# Fitting a helical minibinder to a bacterial HIT family protein

The site on this bacterial HIT family protein posed a problem of mixed chemistry: phenylalanines and isoleucines lay among lysines, an arginine and acidic side chains. A binder had to cover the greasy surface without stranding those charges. The starting design, 63 residues long, approached it with two helices and a connecting loop.

Target: MTKEKGFLLNKKILNDTKLICDLPLCKFLLMNDSNYPWFILVPKRPNIIELFDLSKEERNQLDNEIYEVSKFINDSFKADKINIASLGNIVSQFHIHVIARFSNDKAWPEAVWGKFPSKNYNPSELKIILNKFRNFSEKFKINSI

Starting binder: GEFAEFTEEDLEAFKSLARKFPTPKRFESMEETAEEVLKETGDEKLFKKMKDYVEEQKKLLGI

The two are predicted to dock like this:
């Protein structure tokens, strides 16, 4: 936990998402936009703006978490594609988007940014989505890196 | 579990999410959810209702 000292999740990210769980490095979050199964990973480290602000050990762990999240999302939602992106032009705190895409989703074949207004999940939809991840953190051997 | 009390609103969300995420393979995910609901509730009538909905949707798509 000492490496997480001074970490604070950006307020816009906090307001726009629902917590799925904590991973050894990242907070794993669901974007509150039911148009797409859209997820965010935020490394629990202070002062990270870009990927290169993470140590080599942190980048290796991030790669593992991206792999496990993307594979699980692909399998759980039966996606046609996974989109992985890091932008940061609005929120500078480093975060990775992981999005399940379908060949008949609203934005296909374009990126999801700016295509449709977001639409919140209702509580029952969140309940079903979050249940998919109920044991997800058990894939990792440690609680914190 | 989260499904210990599975309401009519939850059943409507089950149907709504299948429409929002319209992969051809969505029925596998729906069946997995129905199985978990049965495991947590023990409600055989609810389980049959959920499975019947899945089969009905498959018929509409010709699969």
């Amino acid at each position: 936990m000492t490496k997480e000292k001074g970490f604070l999740l950006n307020k816009k990210i906090l307001n726009d998402t629902k917590l799925i769980c904590d991973l050894p490095l990242c907070k794993f979050l669901l974007m509150n936009d039911s148009n797409y199964p859209w997820f965010i990973l935020v490394p629990k480290r202070p002062n990270i703006i870009e990927l290169f602000d993470l140590s080599k050990e942190e980048r290796n762990q991030l790669d593992n978490e991206i792999y496990e999240v993307s594979k699980f999302i692909n399998d759980s939602f039966k996606a046609d594609k996974i989109n992985i992106a890091s932008l940061g032009n609005i929120v500078s705190q480093f975060h990775i988007h992981v999005i399940a895409r379908f060949s008949n989703d609203k934005a296909w074949p374009e990126a999801v940014w700016g295509k449709f207004p977001s639409k919140n999940y209702n509580p029952s939809e969140l309940k079903i989505i979050l249940n998919k991840f109920r044991n997800f953190s058990e894939k990792f051997k440690i609680n914190s890196i | 579990g989260e499904f210990a009390e599975f309401t009519e609103e939850d059943l409507e969300a089950f149907k709504s999410l299948a429409r929002k995420f319209p992969t051809p393979k969505r029925f596998e995910s729906m069946e997995e959810t129905a199985e978990e609901v049965l495991k947590e509730t023990g409600d055989e009538k609810l389980f049959k209702k959920m499975k019947d909905y899945v089969e009905e949707q498959k018929k509409l798509l010709g699969i």

Every structure and every effect on binding described here came from prediction, not measurement. Each mutant was built on, and compared with, the best design so far, called the incumbent. Replacements always refer to the binder, and residue numbers above 63 always belong to the target.

## The connecting loop and helix 2

E9F/F21I came out behind in the prediction. The binder's Glu9, in helix 1, had only grazed Ser124, whereas its loop residue Phe21 had covered target Ser34, Tyr36, Pro37, Phe77, Phe102 and Tyr121. The mutant could not be placed reliably. Losing the ring was the likelier cause, though the replacements were not separated.

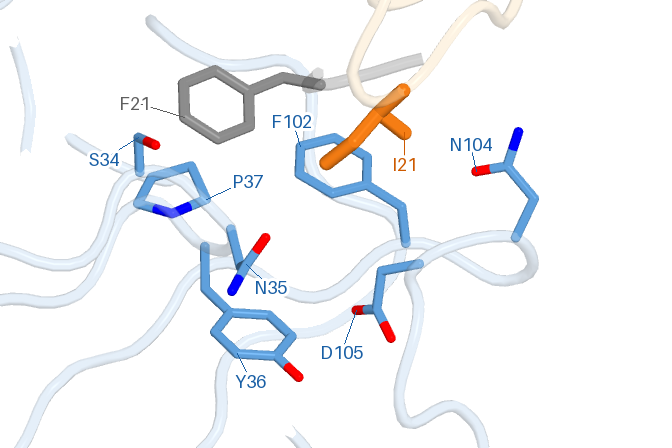
F21I near target Tyr36, Pro37 and Phe102, with the old side chain gray, the new one orange and target residues blue. Throughout, dashed lines are the polar contacts of just the one model drawn; the text follows the consensus of the predictions, so the two can differ.

With E36D, the modelled interface improved greatly, and this mutant became the incumbent. The binder's Glu36, in helix 2, had formed a salt bridge with Arg134, yet the shorter aspartate made no lasting contact. Elsewhere, binder Arg26 gained a hydrogen bond to the Phe77 backbone and Phe21 reached Asp105, while other contacts lapsed. The local contacts did not explain the gain.

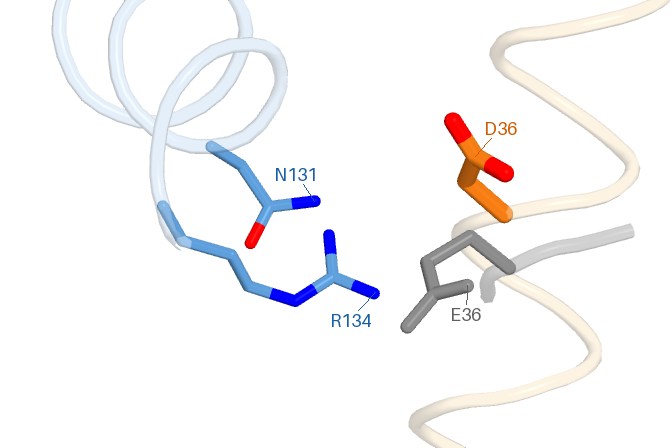
E36D beside target Asn131 and Arg134.

L17F/K25Q/S29D fell far behind in the prediction. In helix 1, Leu17 had rested against the target's Glu125, Ile128 and Ile129; in helix 2, Lys25 had touched Lys78 and Ser29 had hydrogen-bonded to the Ser76 backbone. No dependable arrangement emerged, and no single replacement could be blamed.

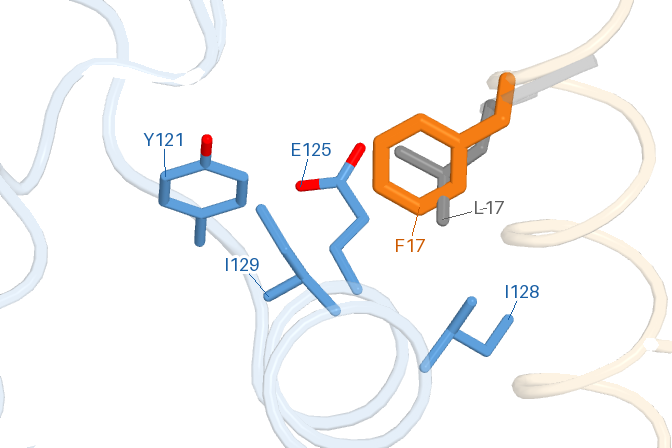
L17F with target Tyr121, Glu125, Ile128 and Ile129.

F21Y/R26N/S29D improved the modelled interface and took over as incumbent. The binder shifted on the target. Its Tyr21 lay against Phe77 and Phe102, Asn26 hydrogen-bonded to Lys132 where arginine had bound the Phe77 backbone, and Asp29 formed a salt bridge with Lys132 while hydrogen-bonding to Ser76. Trading a positive charge for a negative one near that lysine plausibly helped, but the credit belonged to the set. In the new position, binder Asp36 also engaged Asn131 and Arg134.

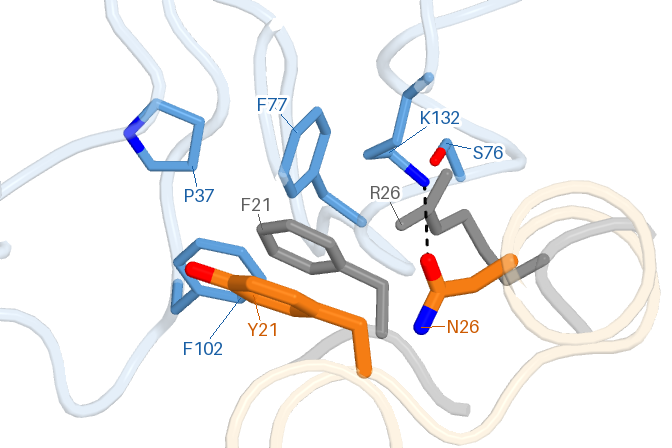
F21Y and R26N near target Phe77, Phe102 and Lys132, with the old binder laid onto the new pose.

The modelled interface deteriorated sharply with K25Y/T33S. Binder Lys25, by then lying along Phe72, Asp75 and Ser76, gave way to a tyrosine that merely brushed Lys78. Farther along helix 2, serine lost the hydrogen bond from Thr33 to Asn131. The binder moved again, and either change could have dislodged it.

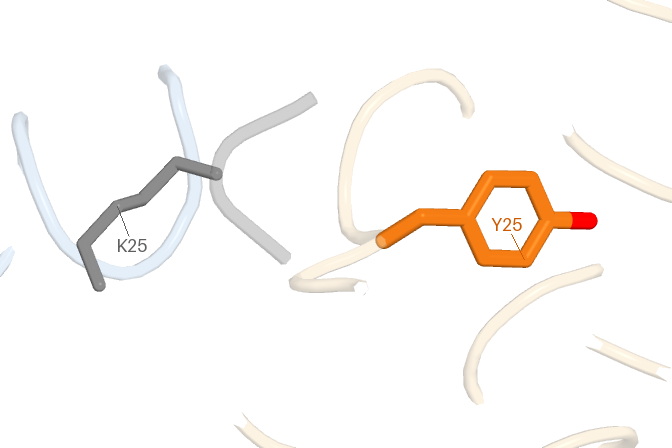
K25Y, with the old binder laid onto the new pose and no target residue close enough to be drawn.

K25Q came out about level in the prediction, so the incumbent kept its lysine. Glutamine lay against the same Phe72, Asp75 and Ser76, suggesting that a long, flexible side chain mattered more here than positive charge.

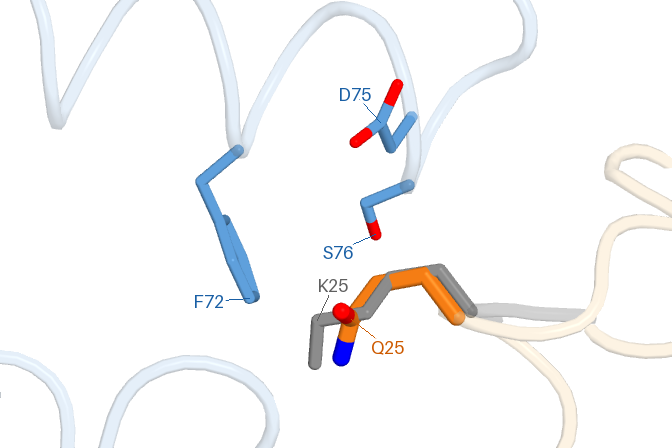
K25Q against target Phe72, Asp75 and Ser76.

N26V put the design far behind in the prediction. Valine could not reproduce the hydrogen bond from binder Asn26 to Lys132, and the complex became uncertain. The lost amide probably mattered, although a β-branched residue may also have strained helix 2.

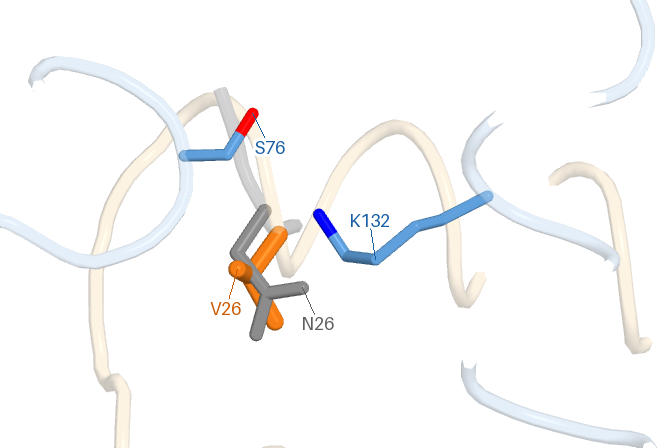
N26V near target Ser76 and Lys132.

For E9F/T23I, the modelled interface deteriorated badly, leaving no trustworthy placement. Binder Glu9 had been peripheral, but loop residue Thr23 had hydrogen-bonded to the Asp75 backbone and leaned on Lys78. Isoleucine kept the branching without the hydroxyl, a plausible cost, though both mutants carrying Phe9 had now fared poorly.

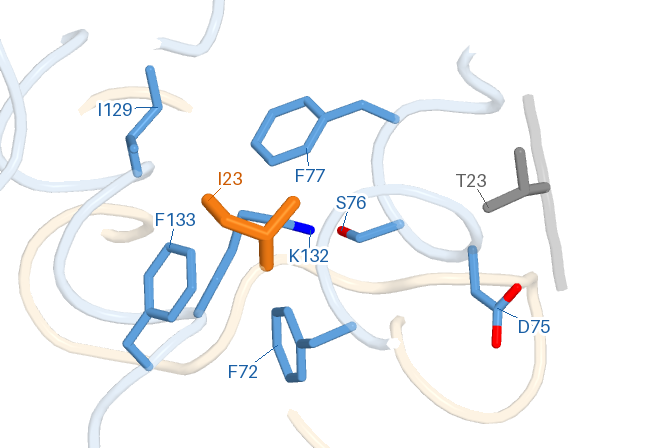
T23I near target Asp75, Ser76 and Phe77, with the variant laid onto the earlier design's pose.

## Contacts along the target's C-terminal helix

E9Y/E32D came out behind in the prediction. Binder Tyr9 skimmed Ser124 as glutamate had, and Asp32, in helix 2, retained the salt bridge to Arg134. These essentially unchanged contacts offered no explanation.

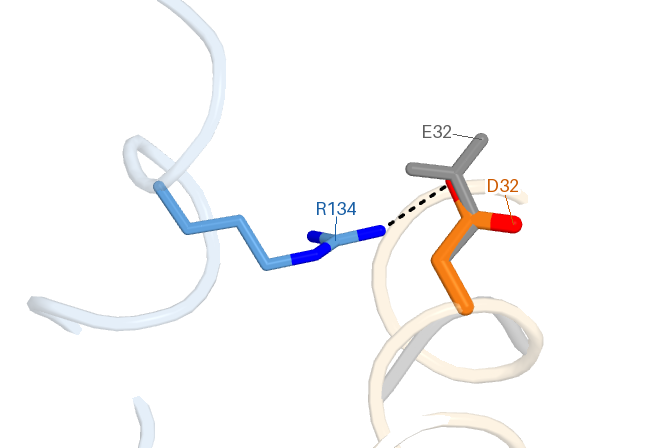
E32D beside target Arg134.

D10H/K25V caused a large deterioration of the modelled interface, with no credible docking. In helix 1, Asp10 had hydrogen-bonded to Ser124 and formed a salt bridge with Lys127, which histidine could not match. Valine was also much shorter than the binder lysine that had stretched along Phe72, Asp75 and Ser76. Either loss might have sufficed.

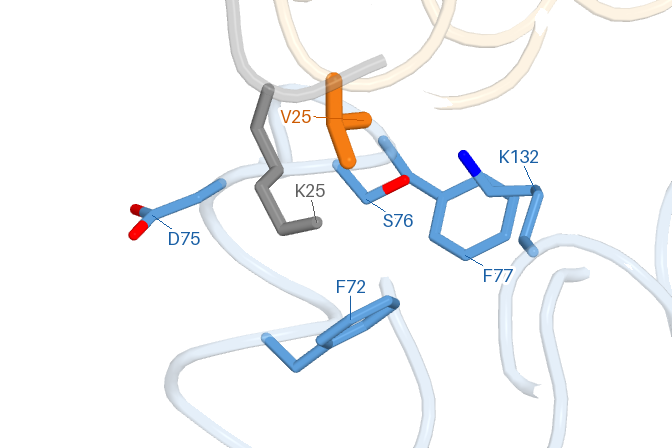
K25V near target Phe72, Asp75 and Ser76, with the variant laid onto the earlier design's pose.

Y21Q/D36E landed far behind in the prediction. It removed the binder's ring from Phe77 and Phe102 and lengthened the acid serving Asn131 and Arg134, thereby undoing an earlier gain. The binding position was left unresolved, so the two effects could not be disentangled.

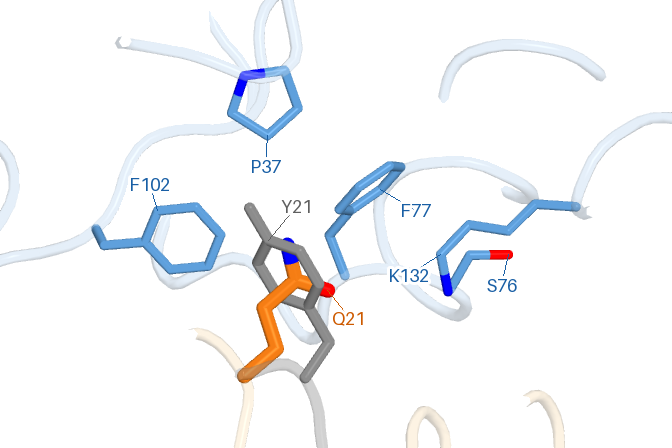
Y21Q near target Pro37, Phe77 and Phe102.

With D10N/N26D/E32N, the modelled interface deteriorated severely and no firm placement remained. The binder lost the charges paired with Lys127 and Arg134, while its amide facing Lys132 became an acid. That new charge did not rescue the combination, which suggested that the location of each carboxylate mattered.

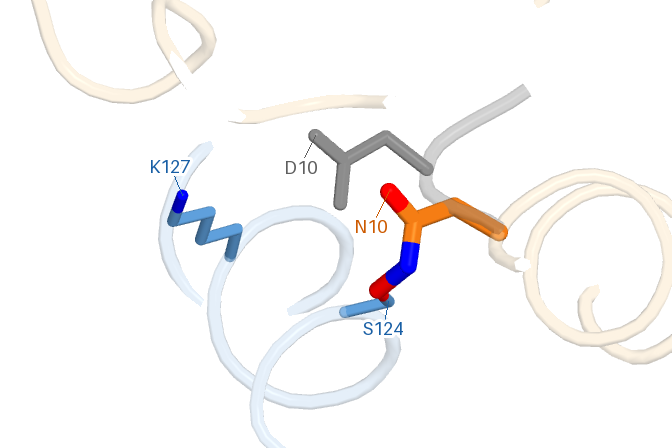
D10N beside target Ser124 and Lys127.

E2H/L17E/D36E finished far behind in the prediction. Near the binder's N-terminus, His2 lost the backbone hydrogen bond that Glu2 had made to Lys127. Its Glu17 gained a salt bridge to Lys132 but lost leucine's contact with Ile129, and Glu36 kept the bridge to Arg134 but not the hydrogen bond to Asn131. Placing a carboxylate against Ile128 may have cost more than the new ion pair returned.

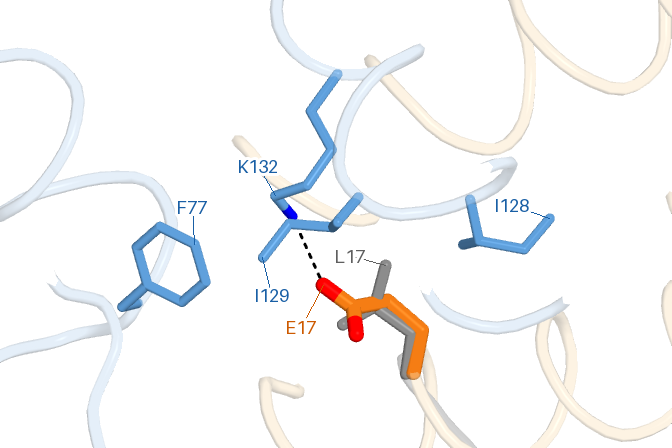
L17E among target Phe77, Ile128, Ile129 and Lys132.

## The hydrophobic patch and its rim

Y21I made the modelled interface deteriorate steeply, and the binder no longer settled convincingly. This replacement isolated the loop position facing Phe77 and Phe102. Hydrophobicity alone appeared insufficient there; a broad, flat ring probably fitted those phenylalanines better than a branched chain.

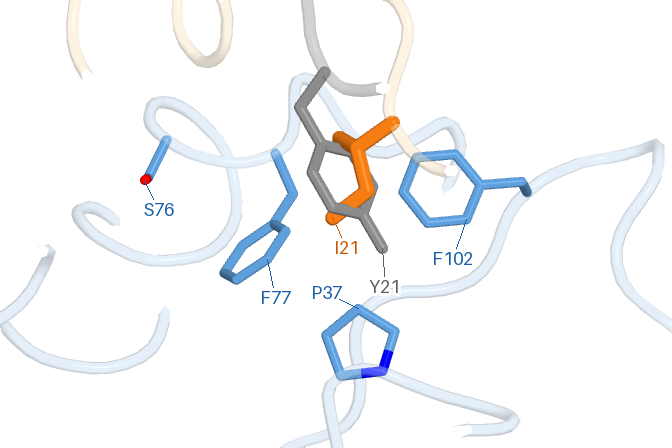
Y21I near target Pro37, Phe77 and Phe102.

L17F/A18I came out ahead in the prediction and became the incumbent. Binder Phe17 kept leucine's contacts with Ile128, Ile129 and Lys132 and also reached Phe77, while Tyr21 gained target Pro37. Neither alanine nor isoleucine at position 18 touched the target consistently. Fuller coverage by the ring was the natural reading, although Ile18 could have helped indirectly. L17F had earlier been part of a large setback, so its value seemed to depend on context.

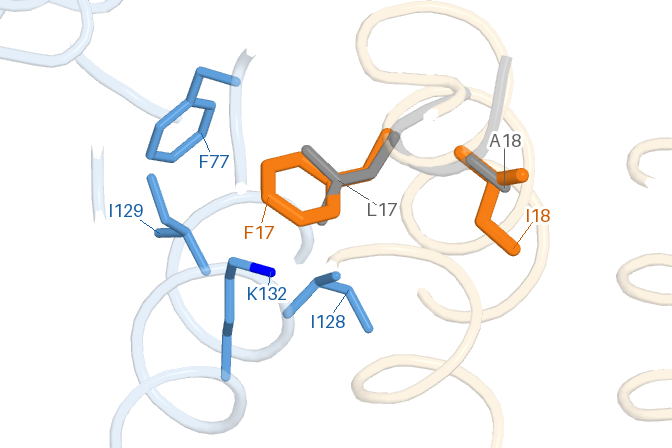
L17F and A18I with target Phe77, Ile128, Ile129 and Lys132.

D10Y dropped far behind in the prediction. Tyrosine rested on Ser124 and Ile128 but gave up the aspartate's hydrogen bonds to Ser124 and its salt bridge to Lys127. The binder's Phe3 and Phe6 lost contacts too, suggesting that Asp10 had anchored the whole N-terminal segment.

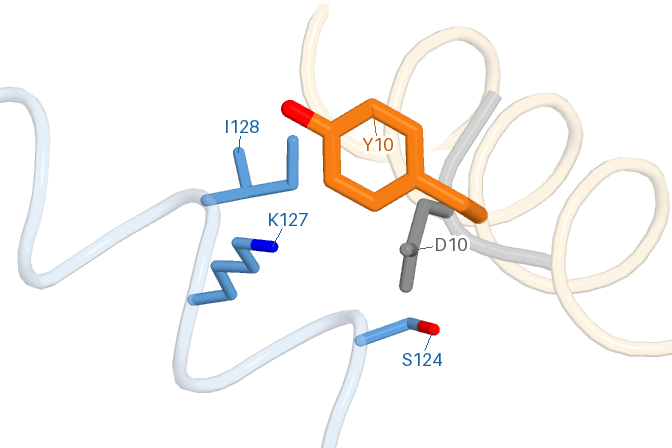
D10Y with target Ser124, Lys127 and Ile128.

Under Y21V/D29K/D36Q, the modelled interface deteriorated drastically and the binder's position became indeterminate. Valine removed the ring from target Pro37, Phe77 and Phe102, lysine put a like charge opposite Lys132, and glutamine neutralized the partner of Arg134. Each was a plausible contributor.

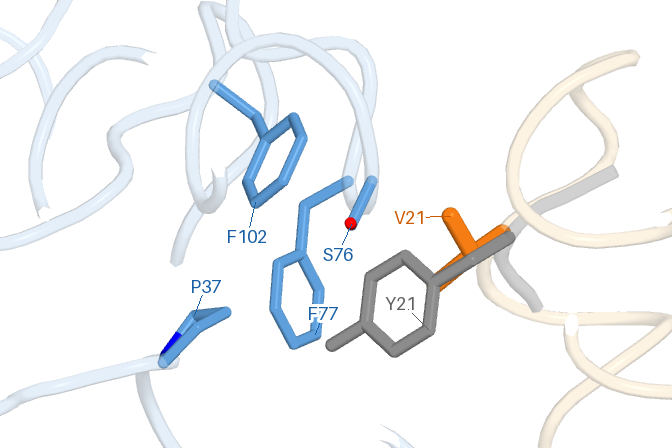
Y21V near target Pro37, Phe77 and Phe102.

K20Y/N26L came out far behind in the prediction, without a reliable complex. Binder Lys20, at the end of helix 1, had scarcely reached target Ser34, whereas Asn26 had hydrogen-bonded to Lys132. The result echoed N26V and again pointed to the lost amide, though the added tyrosine could not be excluded.

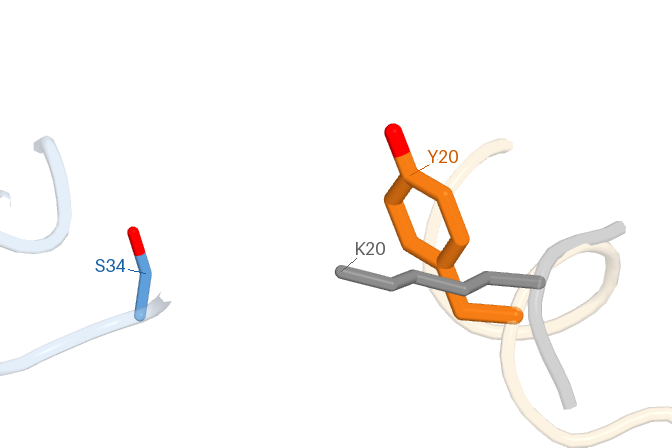
K20Y near target Ser34, with the variant laid onto the earlier design's pose.

## The assembled interface

The best design carried L17F/A18I/F21Y/R26N/S29D/E36D. It came out far ahead of the start in the prediction, with a confidently modelled interface.

Final binder: GEFAEFTEEDLEAFKSFIRKYPTPKNFEDMEETAEDVLKETGDEKLFKKMKDYVEEQKKLLGI

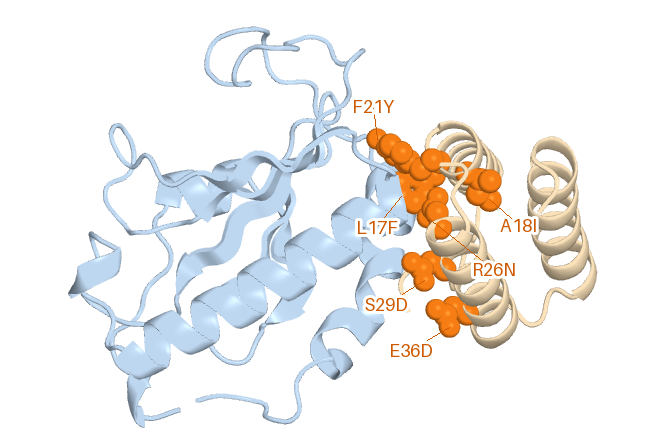
The whole final complex, with the target pale blue, the binder pale orange and side chains that differ from the start as orange spheres.

The predictions favored an aromatic center with a precisely placed polar rim. Binder position 21 needed a ring against target Pro37, Phe77 and Phe102, and position 17 did best as phenylalanine, alongside Ile18, over Phe77, Ile128 and Ile129. Around them, the preferred binder had Asp10 facing Ser124 and Lys127, Asn26 and Asp29 facing Lys132, and Glu32 and Asp36 facing Arg134. Its Thr23 and Thr33 supplied hydrogen bonds, and position 25 accepted lysine or glutamine.

The clearest things to avoid, each shown by a single replacement, were an aliphatic residue at 21, valine at 26 and a bulky ring in place of Asp10. Combined mutants also argued, less directly, against aromatics at 9, a charge at 17 and removal of the acids facing the target's basic residues.